Substitutions in an antibody Fv against glutaredoxin

The target is glutaredoxin: MTLSCVLPHVCEALNNMAPVTIYTRDFCGYCARAKALLDMKGVDYAEYNATTTPEYRQEMIEKSGGTTFPQIFINGQHVGGCDDLHALERAGKLDAMLAG

The starting Fv, numbered sequentially along each chain, is: VH: QVQLQESGAGLVKPSETLSLTCGVAGGSLGGYVWSWIRQPPGKGLEWIGEILAFGITFYNPSLKSRVTISVDTSKSQFSLKLSSVTAADTAVYYCARHNIDRYDYDSSFYWGQGTLVTVSS VL: DIQMTQSPSILSASVGDRVTITCRASQSIDGKLAWYQQKPGKAPTLVIYDATNLKSGVPSRFSGTESGTEFTLTISSLQPDDFATYYCQQYDDIPATFGQGTKLEIK

The two are predicted to dock like this:
Amino acid sequence: MTLSCVLPHVCEALNNMAPVTIYTRDFCGYCARAKALLDMKGVDYAEYNATTTPEYRQEMIEKSGGTTFPQIFINGQHVGGCDDLHALERAGKLDAMLAG
Amino acid sequence: QVQLQESGAGLVKPSETLSLTCGVAGGSLGGYVWSWIRQPPGKGLEWIGEILAFGITFYNPSLKSRVTISVDTSKSQFSLKLSSVTAADTAVYYCARHNIDRYDYDSSFYWGQGTLVTVSS
Amino acid sequence: DIQMTQSPSILSASVGDRVTITCRASQSIDGKLAWYQQKPGKAPTLVIYDATNLKSGVPSRFSGTESGTEFTLTISSLQPDDFATYYCQQYDDIPATFGQGTKLEIK
Repeated sequence: MTLSCVLPHVCEALNNMAPVTIYTRDFCGYCARAKALLDMKGVDYAEYNATTTPEYRQEMIEKSGGTTFPQIFINGQHVGGCDDLHALERAGKLDAMLAG
Repeated sequence: QVQLQESGAGLVKPSETLSLTCGVAGGSLGGYVWSWIRQPPGKGLEWIGEILAFGITFYNPSLKSRVTISVDTSKSQFSLKLSSVTAADTAVYYCARHNIDRYDYDSSFYWGQGTLVTVSS
Repeated sequence: DIQMTQSPSILSASVGDRVTITCRASQSIDGKLAWYQQKPGKAPTLVIYDATNLKSGVPSRFSGTESGTEFTLTISSLQPDDFATYYCQQYDDIPATFGQGTKLEIK
């Protein structure tokens, strides 16, 4: 049994990967490095760009407590920013989190 | 404590591939961004690209069609290949390290000594 | 790409002088700016990171400031060892980009 989605992006069909949300801004190298790791994992993440939609900055702060970009959520759980995501991969924990 | 050393041929013929290796001593490759920067004689610095420990690369758009950066963690090395070189690619080539961690910049920004590569016509 | 505009290109000064070198970023870079010193035939060495923080072991006569997109490197009393070329670098976005450099020469 796969878990139901708790994020707004997609809950219509269950899949083998946890839902992933990333809050970004334009001109952000840390955002690029975080997305590249998720892309390498084949993750279909939902990107909320606060430059194009300023409301996403406040939403990110409310959900994560952080004011810097990016902020990443896996299966509704806040995992942190770019350095935190890469630390999870370095520790061998990211694949399990993405599998649900 | 970390030491970076560039190596490779110092003379490359036009249209061939420039190939350099950066050896890393005194530390692991994990947790860092590894980059190549070049400086033509008497001129400024140009960032070529970077590689992260898992093989993720980013290249300067001005060069990206010709650049490949790779990493060999078993040898503690990362490398640069630049194809189809011309005289404009003559430069001192540096390898460098910086942290992906936004909180520890004082202990990052290590540079190798640099190696001159001349493209002779 | 974020353009870094550095001025002046050449600065002539005497030992004991106070000098200031300026970089302007084409957009906000969230303080992600380094200053490097480079002597002929040597790799650049870090002087300032995050716009204002002095690298360990660098003399306190060096300082950095940030105001919006304008950044400065100041040397309060020049010493003979300070004559070199200085570069700023932004590392907020990819590609990282450098200013054109300032050659600090003895007058």

Nothing here is measured: the structures are predictions, and every binding outcome is inferred from them.

Round 1. Changing heavy arginine 102 to histidine and heavy tyrosine 105 to phenylalanine leaves predicted binding about the same. Both residues lie in CDR-H3, where Arg102 hydrogen-bonds to target Thr68 and Tyr105 to target Tyr30. The histidine rests against Tyr30 instead, while the phenylalanine, lacking a hydroxyl, finds no lasting partner. The new packing may offset the lost bonds, or those bonds may contribute little. The starting design remains the current lead.

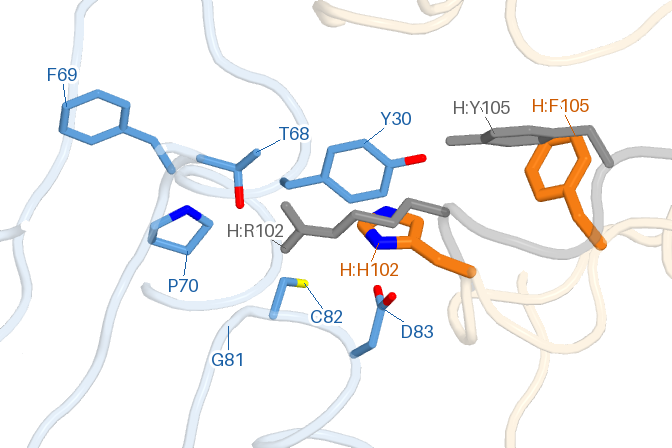
Heavy arginine 102 to histidine and tyrosine 105 to phenylalanine are shown near target Tyr30 and Thr68, with old side chains gray, new ones orange and target residues blue. Each close-up shows one of several predicted models, with close polar atoms joined by dashes; the text follows the consensus of the predictions, so the two can differ.

Round 2. Substituting heavy phenylalanine 58 to tryptophan and light isoleucine 94 to tyrosine is predicted to be highly detrimental to binding. In the current lead, heavy Phe58 (CDR-H2) lies against target Ala32 and Arg33, and light Ile94 (CDR-L3) against Gly29 and Arg33 of the same helix. The variant cannot be placed reliably on the target, so its contacts are unknown. Glycine and alanine let a partner approach a helix closely, which may leave little room for larger rings. Neither substitution is kept.

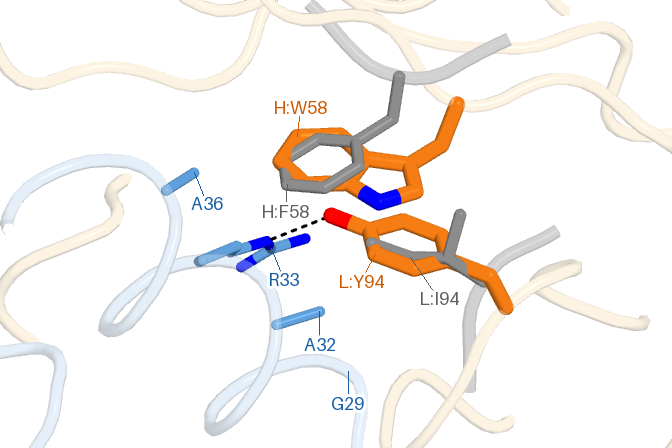
Heavy phenylalanine 58 to tryptophan and light isoleucine 94 to tyrosine appear with target Gly29, Ala32, Arg33 and Ala36.

Round 3. Introduced together, heavy isoleucine 56 to phenylalanine, heavy arginine 102 to lysine and light isoleucine 94 to lysine produce a large loss in predicted binding. Heavy Ile56 in CDR-H2 normally covers a nonpolar patch formed by target Ala36 and Met40. No dependable model of the new complex emerges. One plausible difficulty is that light Lys94 brings a positive charge toward target Arg33, but the other substitutions could also contribute. The current lead stands.

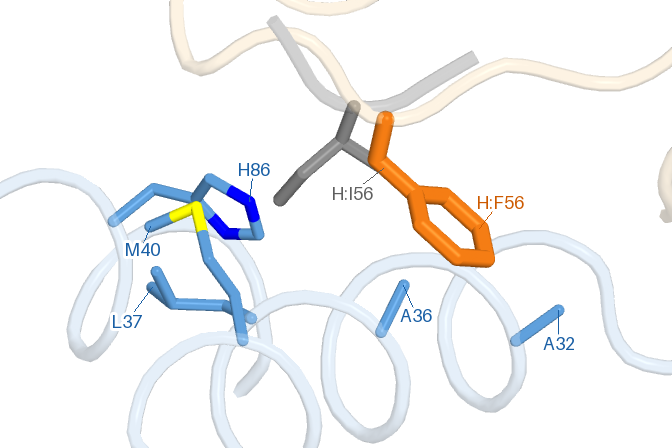
Heavy isoleucine 56 to phenylalanine is shown near target Ala36, Leu37 and Met40, with the variant overlaid on the earlier design's pose.

Round 4. Relative to the current lead, heavy isoleucine 100 to leucine improves predicted binding. The isoleucine in CDR-H3 touches target Cys82 and His86, whereas the leucine touches Asp83 and His86. The backbone of heavy Arg102 also gains a hydrogen bond to target Asp83. Because the two side chains are isomers, the benefit probably comes from shape: moving the branch away from the backbone may let the loop settle against this helix. The Leu100 variant becomes the current lead.

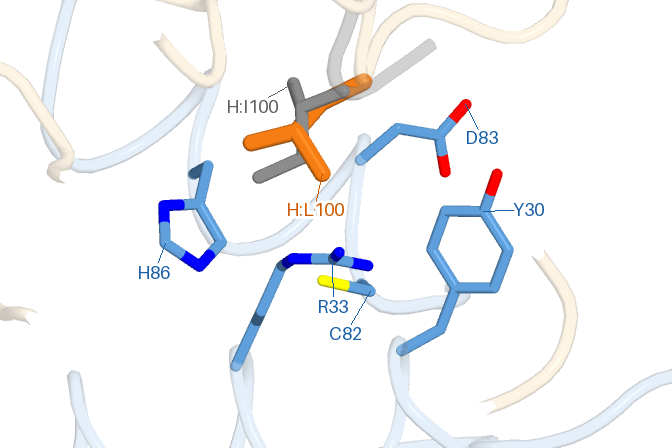
Heavy isoleucine 100 to leucine is shown beside target Cys82, Asp83 and His86.

Round 5. Changing heavy phenylalanine 58 to valine and light aspartate 30 to tyrosine makes predicted binding much weaker. In the current lead, light Asp30 in CDR-L1 forms a salt bridge with target Arg25, and heavy Phe58 covers target Ala32 and Arg33. The variant's position on the target is uncertain. Tyrosine cannot supply the negative charge, and valine is probably too short to replace the ring, so either could explain the loss. Both are discarded.

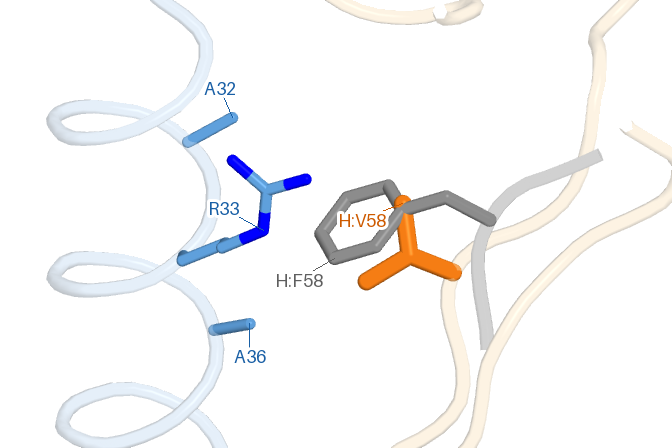
Heavy phenylalanine 58 to valine appears with target Ala32, Arg33 and Ala36.

Round 6. Applied to the current lead, heavy phenylalanine 54 to glutamate and light aspartate 93 to leucine are predicted to be detrimental to binding. Heavy Glu54 in CDR-H2 preserves contact with target Met40 and Glu89 and adds a hydrogen bond to His86, though it brings two acids together. Light Leu93 in CDR-L3 still meets target Phe27, but loses the aspartate's hydrogen bonds to the backbone of Cys28 and Gly29. That loss, the charge repulsion or both may outweigh the new bond. The pair is dropped.

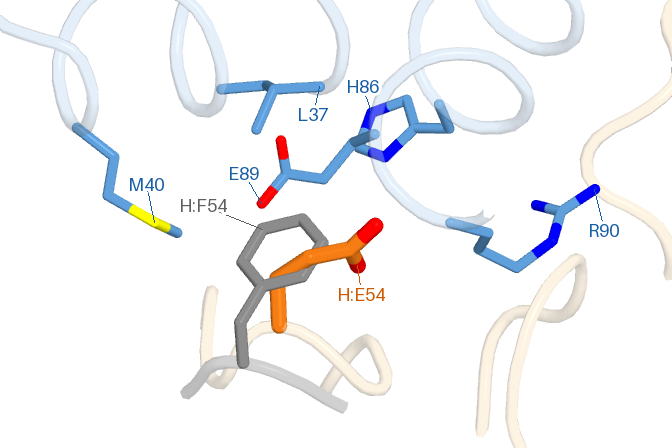
Heavy phenylalanine 54 to glutamate is shown among target Met40, His86 and Glu89.

Round 7. Heavy serine 108 to glycine produces essentially no net change in computed binding. This CDR-H3 position makes no persistent contact with the target as either residue, which is consistent with the small effect of removing its side chain. The current lead keeps its serine.

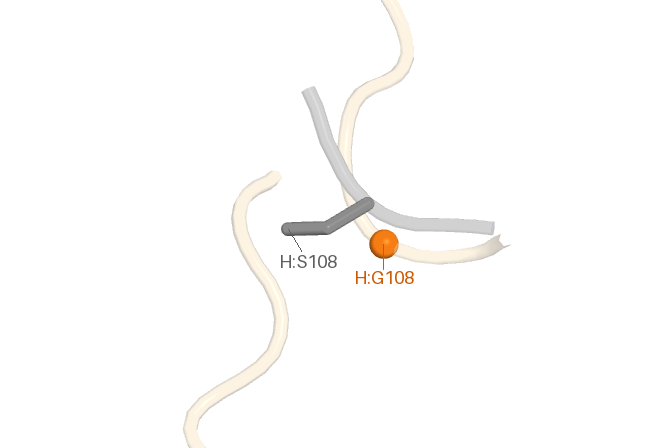
Heavy serine 108 to glycine is shown with no target residue near enough to draw.

Round 8. The combined effect of heavy valine 33 to isoleucine, heavy aspartate 101 to glutamate and heavy arginine 102 to glutamate is to improve predicted binding. In CDR-H1, Val33 only grazes target Arg33, while the longer isoleucine sits against it. Heavy Glu101 gains packing with target Asp83, although their like charges remain close. Heavy residue 102 gives up its salt bridge and backbone hydrogen bond to Asp83 and lies against target Tyr30. Elsewhere, heavy Leu52 gains contact with target His86, and heavy Phe54 trades target Met40 for Arg90. Better packing may compensate for the lost polar bonds, but no single substitution can be credited. All three are carried forward.

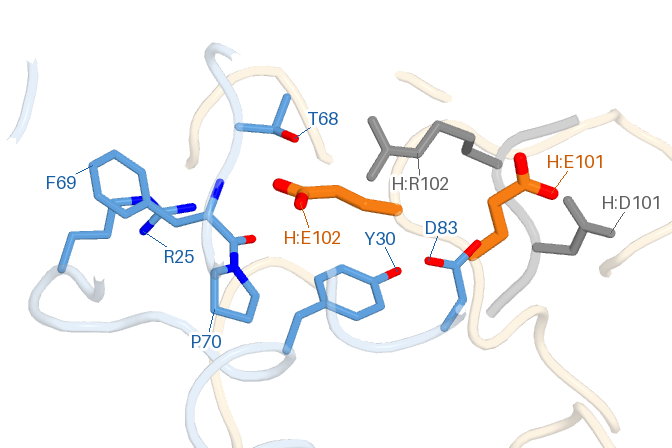
Heavy arginine 102 to glutamate and aspartate 101 to glutamate appear near target Tyr30, Thr68 and Asp83, with the old binder overlaid on the new pose.

Round 9. Changing heavy leucine 52 to isoleucine, heavy leucine 100 to isoleucine and light aspartate 93 to glutamate makes modelled binding far weaker. Heavy Ile52 in CDR-H2 scarcely reaches target His86, which the leucine contacts well. Heavy Ile100 retains target Cys82 and His86 but loses Asp83, reversing the substitution of round 4. Light Glu93 stays against target Phe27 but loses the hydrogen bond to the Cys28 backbone, suggesting that this bond depends on side-chain length. Even conservative exchanges can disturb a fit, and none of these is kept.

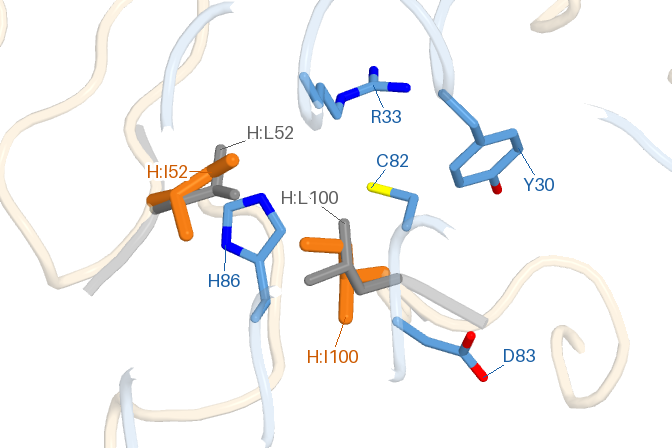
The leucine to isoleucine substitutions at heavy positions 100 and 52 are shown with target Cys82, Asp83 and His86.

Round 10. Together, heavy glutamate 50 to phenylalanine, heavy tyrosine 103 to leucine and light aspartate 93 to tyrosine are predicted to be severely detrimental to binding. Heavy Glu50 in CDR-H2 forms a salt bridge with target Arg33, and light Asp93 bonds to the target backbone, while heavy Tyr103 in CDR-H3 has no stable contact. The variant yields no trustworthy binding arrangement. Replacing two paired carboxylates with bulky rings is a likely cause. The current lead is unchanged.

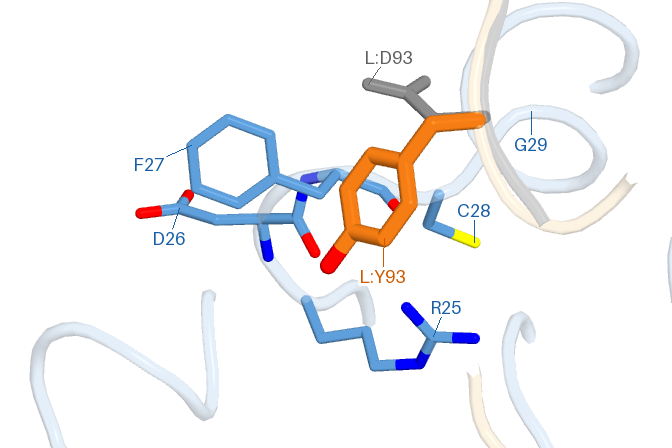
Light aspartate 93 to tyrosine is shown near target Phe27, Cys28 and Gly29, with the variant superimposed on the earlier design's pose.

Round 11. Introduced into the current lead, heavy glycine 30 to asparagine and light isoleucine 94 to valine produce a large loss in predicted binding. Heavy Asn30 in CDR-H1 makes fuller contact with target Arg90 than glycine does, and light Ile2 gains contact with target Phe27. Light Val94, however, only brushes target Gly29 and Arg33, where isoleucine fits closely. That loosening may matter more than the added contacts, though losing glycine's flexibility could also be costly. Neither substitution is retained.

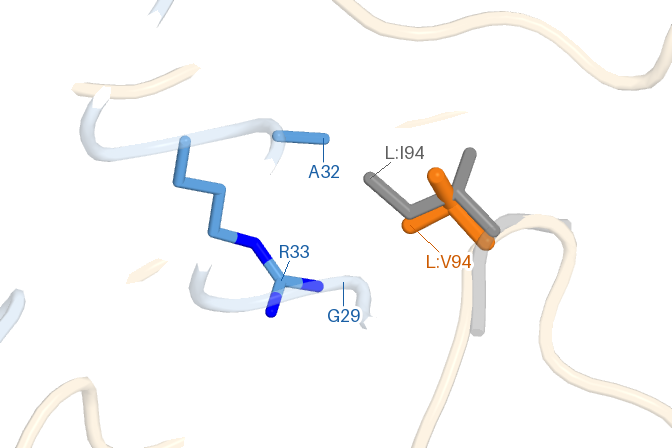
Light isoleucine 94 to valine appears beside target Gly29, Ala32 and Arg33.

Round 12. Relative to the current lead, heavy glycine 30 to leucine with heavy glycine 31 to glutamate reduces predicted binding. Both CDR-H1 glycines lie just within reach of target Arg90, and both new side chains pack against it. These contacts do not explain the decline. The loop may need backbone conformations that glycine adopts more easily, and both glycines stay.

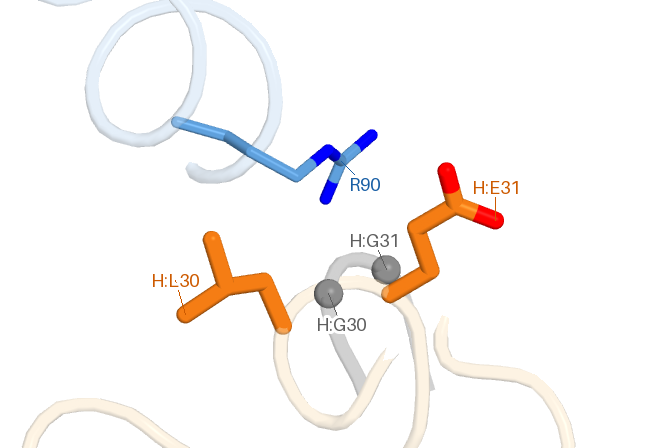
Heavy glycine 31 to glutamate and glycine 30 to leucine are shown with target Arg90.

Round 13. Changing heavy phenylalanine 54 to threonine and heavy asparagine 99 to serine makes predicted binding stronger. Heavy Phe54 lies against the charged target residues Glu89 and Arg90, whereas the smaller threonine meets nonpolar Met40. Heavy residue 99 in CDR-H3 only skims target Tyr30, before and after. The contacts point to a better fit at position 54, although an indirect effect of the serine cannot be excluded. Both substitutions enter the current lead.

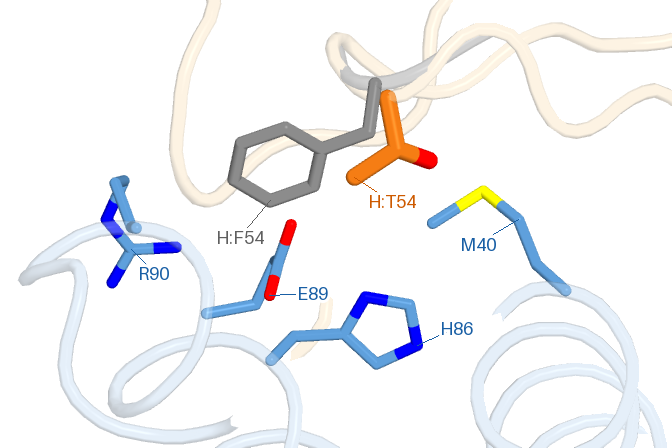
Heavy phenylalanine 54 to threonine is shown with target Met40, His86, Glu89 and Arg90.

Round 14. Applied together, heavy isoleucine 33 to valine, heavy leucine 52 to phenylalanine and light aspartate 93 to serine are predicted to be detrimental to binding. Heavy Phe52 packs against target Arg33 and His86, where the leucine now makes only marginal contact with His86. However, heavy Val33 loses its hold on target Arg33. Light Ser93 keeps only target Phe27, giving up packing with Cys28 and hydrogen bonds to the Cys28 and Gly29 backbone. These losses appear to outweigh the new contacts, and the variant is set aside.

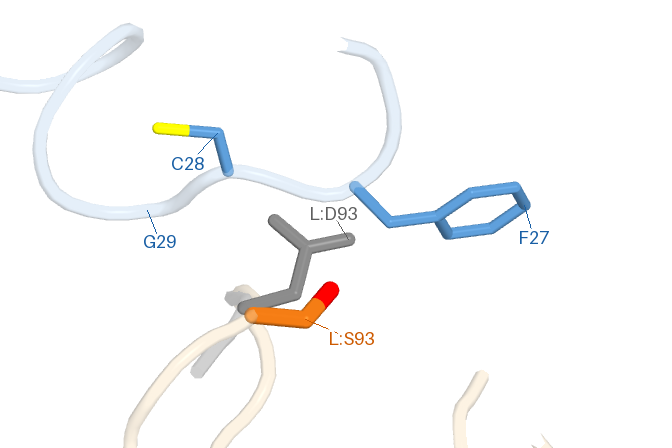
Light aspartate 93 to serine appears beside target Phe27, Cys28 and Gly29.

Round 15. Heavy glutamate 50 to tryptophan and light aspartate 93 to valine produce a large loss in computed binding. The complex is too uncertain for new contacts to be assigned. Tryptophan cannot reproduce the salt bridge to target Arg33, and a valine side chain cannot hydrogen-bond to the backbone of target Cys28 and Gly29. As in round 10, the two acids are removed together, so their contributions cannot be separated. Neither substitution is adopted.

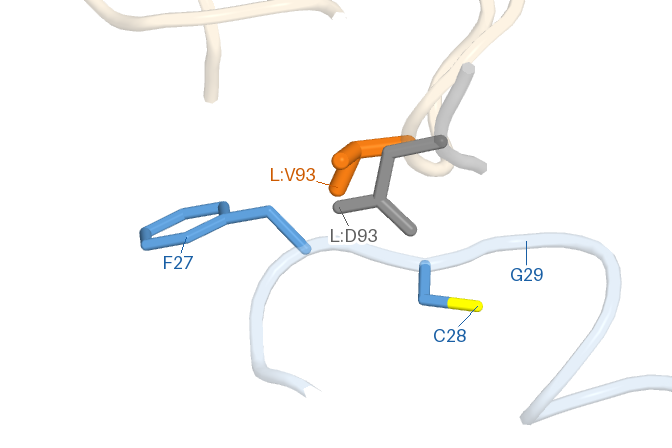
Light aspartate 93 to valine is shown near target Phe27, Cys28 and Gly29, with the variant overlaid on the earlier design's pose.

The best design overall is that of round 13, which is predicted to bind far better than the starting Fv. Its heavy chain carries valine 33 to isoleucine, phenylalanine 54 to threonine, asparagine 99 to serine, isoleucine 100 to leucine, aspartate 101 to glutamate and arginine 102 to glutamate. Its light chain is unchanged.

The final sequence is: VH: QVQLQESGAGLVKPSETLSLTCGVAGGSLGGYIWSWIRQPPGKGLEWIGEILATGITFYNPSLKSRVTISVDTSKSQFSLKLSSVTAADTAVYYCARHSLEEYDYDSSFYWGQGTLVTVSS VL: DIQMTQSPSILSASVGDRVTITCRASQSIDGKLAWYQQKPGKAPTLVIYDATNLKSGVPSRFSGTESGTEFTLTISSLQPDDFATYYCQQYDDIPATFGQGTKLEIK

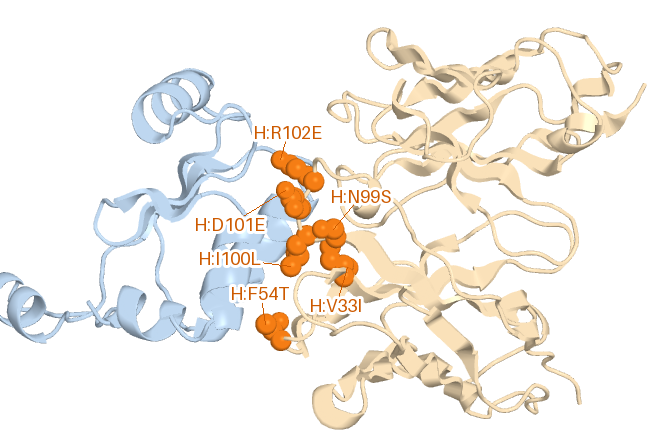
The whole final complex is shown with the target pale blue, the binder pale orange and the side chains that differ from the start as orange spheres.

Along the target helix from Gly29 to Met40, the predictions favor a salt bridge flanked by closely fitted nonpolar side chains. Heavy Glu50 pairs with target Arg33, while heavy Ile33, heavy Phe58 and light Ile94 pack around it. Heavy Ile56 and the small heavy Thr54 extend the coverage to target Met40. At target Arg25 to Gly29, the favored design keeps two short acids: light Asp92, never varied here, pairs with Arg25, and light Asp93 bonds to the target backbone. Against target Asp83 and His86, leucine is preferred to isoleucine at heavy position 100, the only gain traced to a single substitution. Heavy position 102 need not be positive, and its glutamate rests on target Tyr30.

The predictions disfavor removing the acid at heavy position 50, replacing light Asp93 even with glutamate, resizing heavy Phe58 or light Ile94, and adding side chains at heavy Gly30 and Gly31. Each of these cautions rests on combined substitutions, so the individual costs are uncertain. Taken together, the predictions favor preserving the fit from target Phe27 to Arg33 over adding contacts near target Arg90.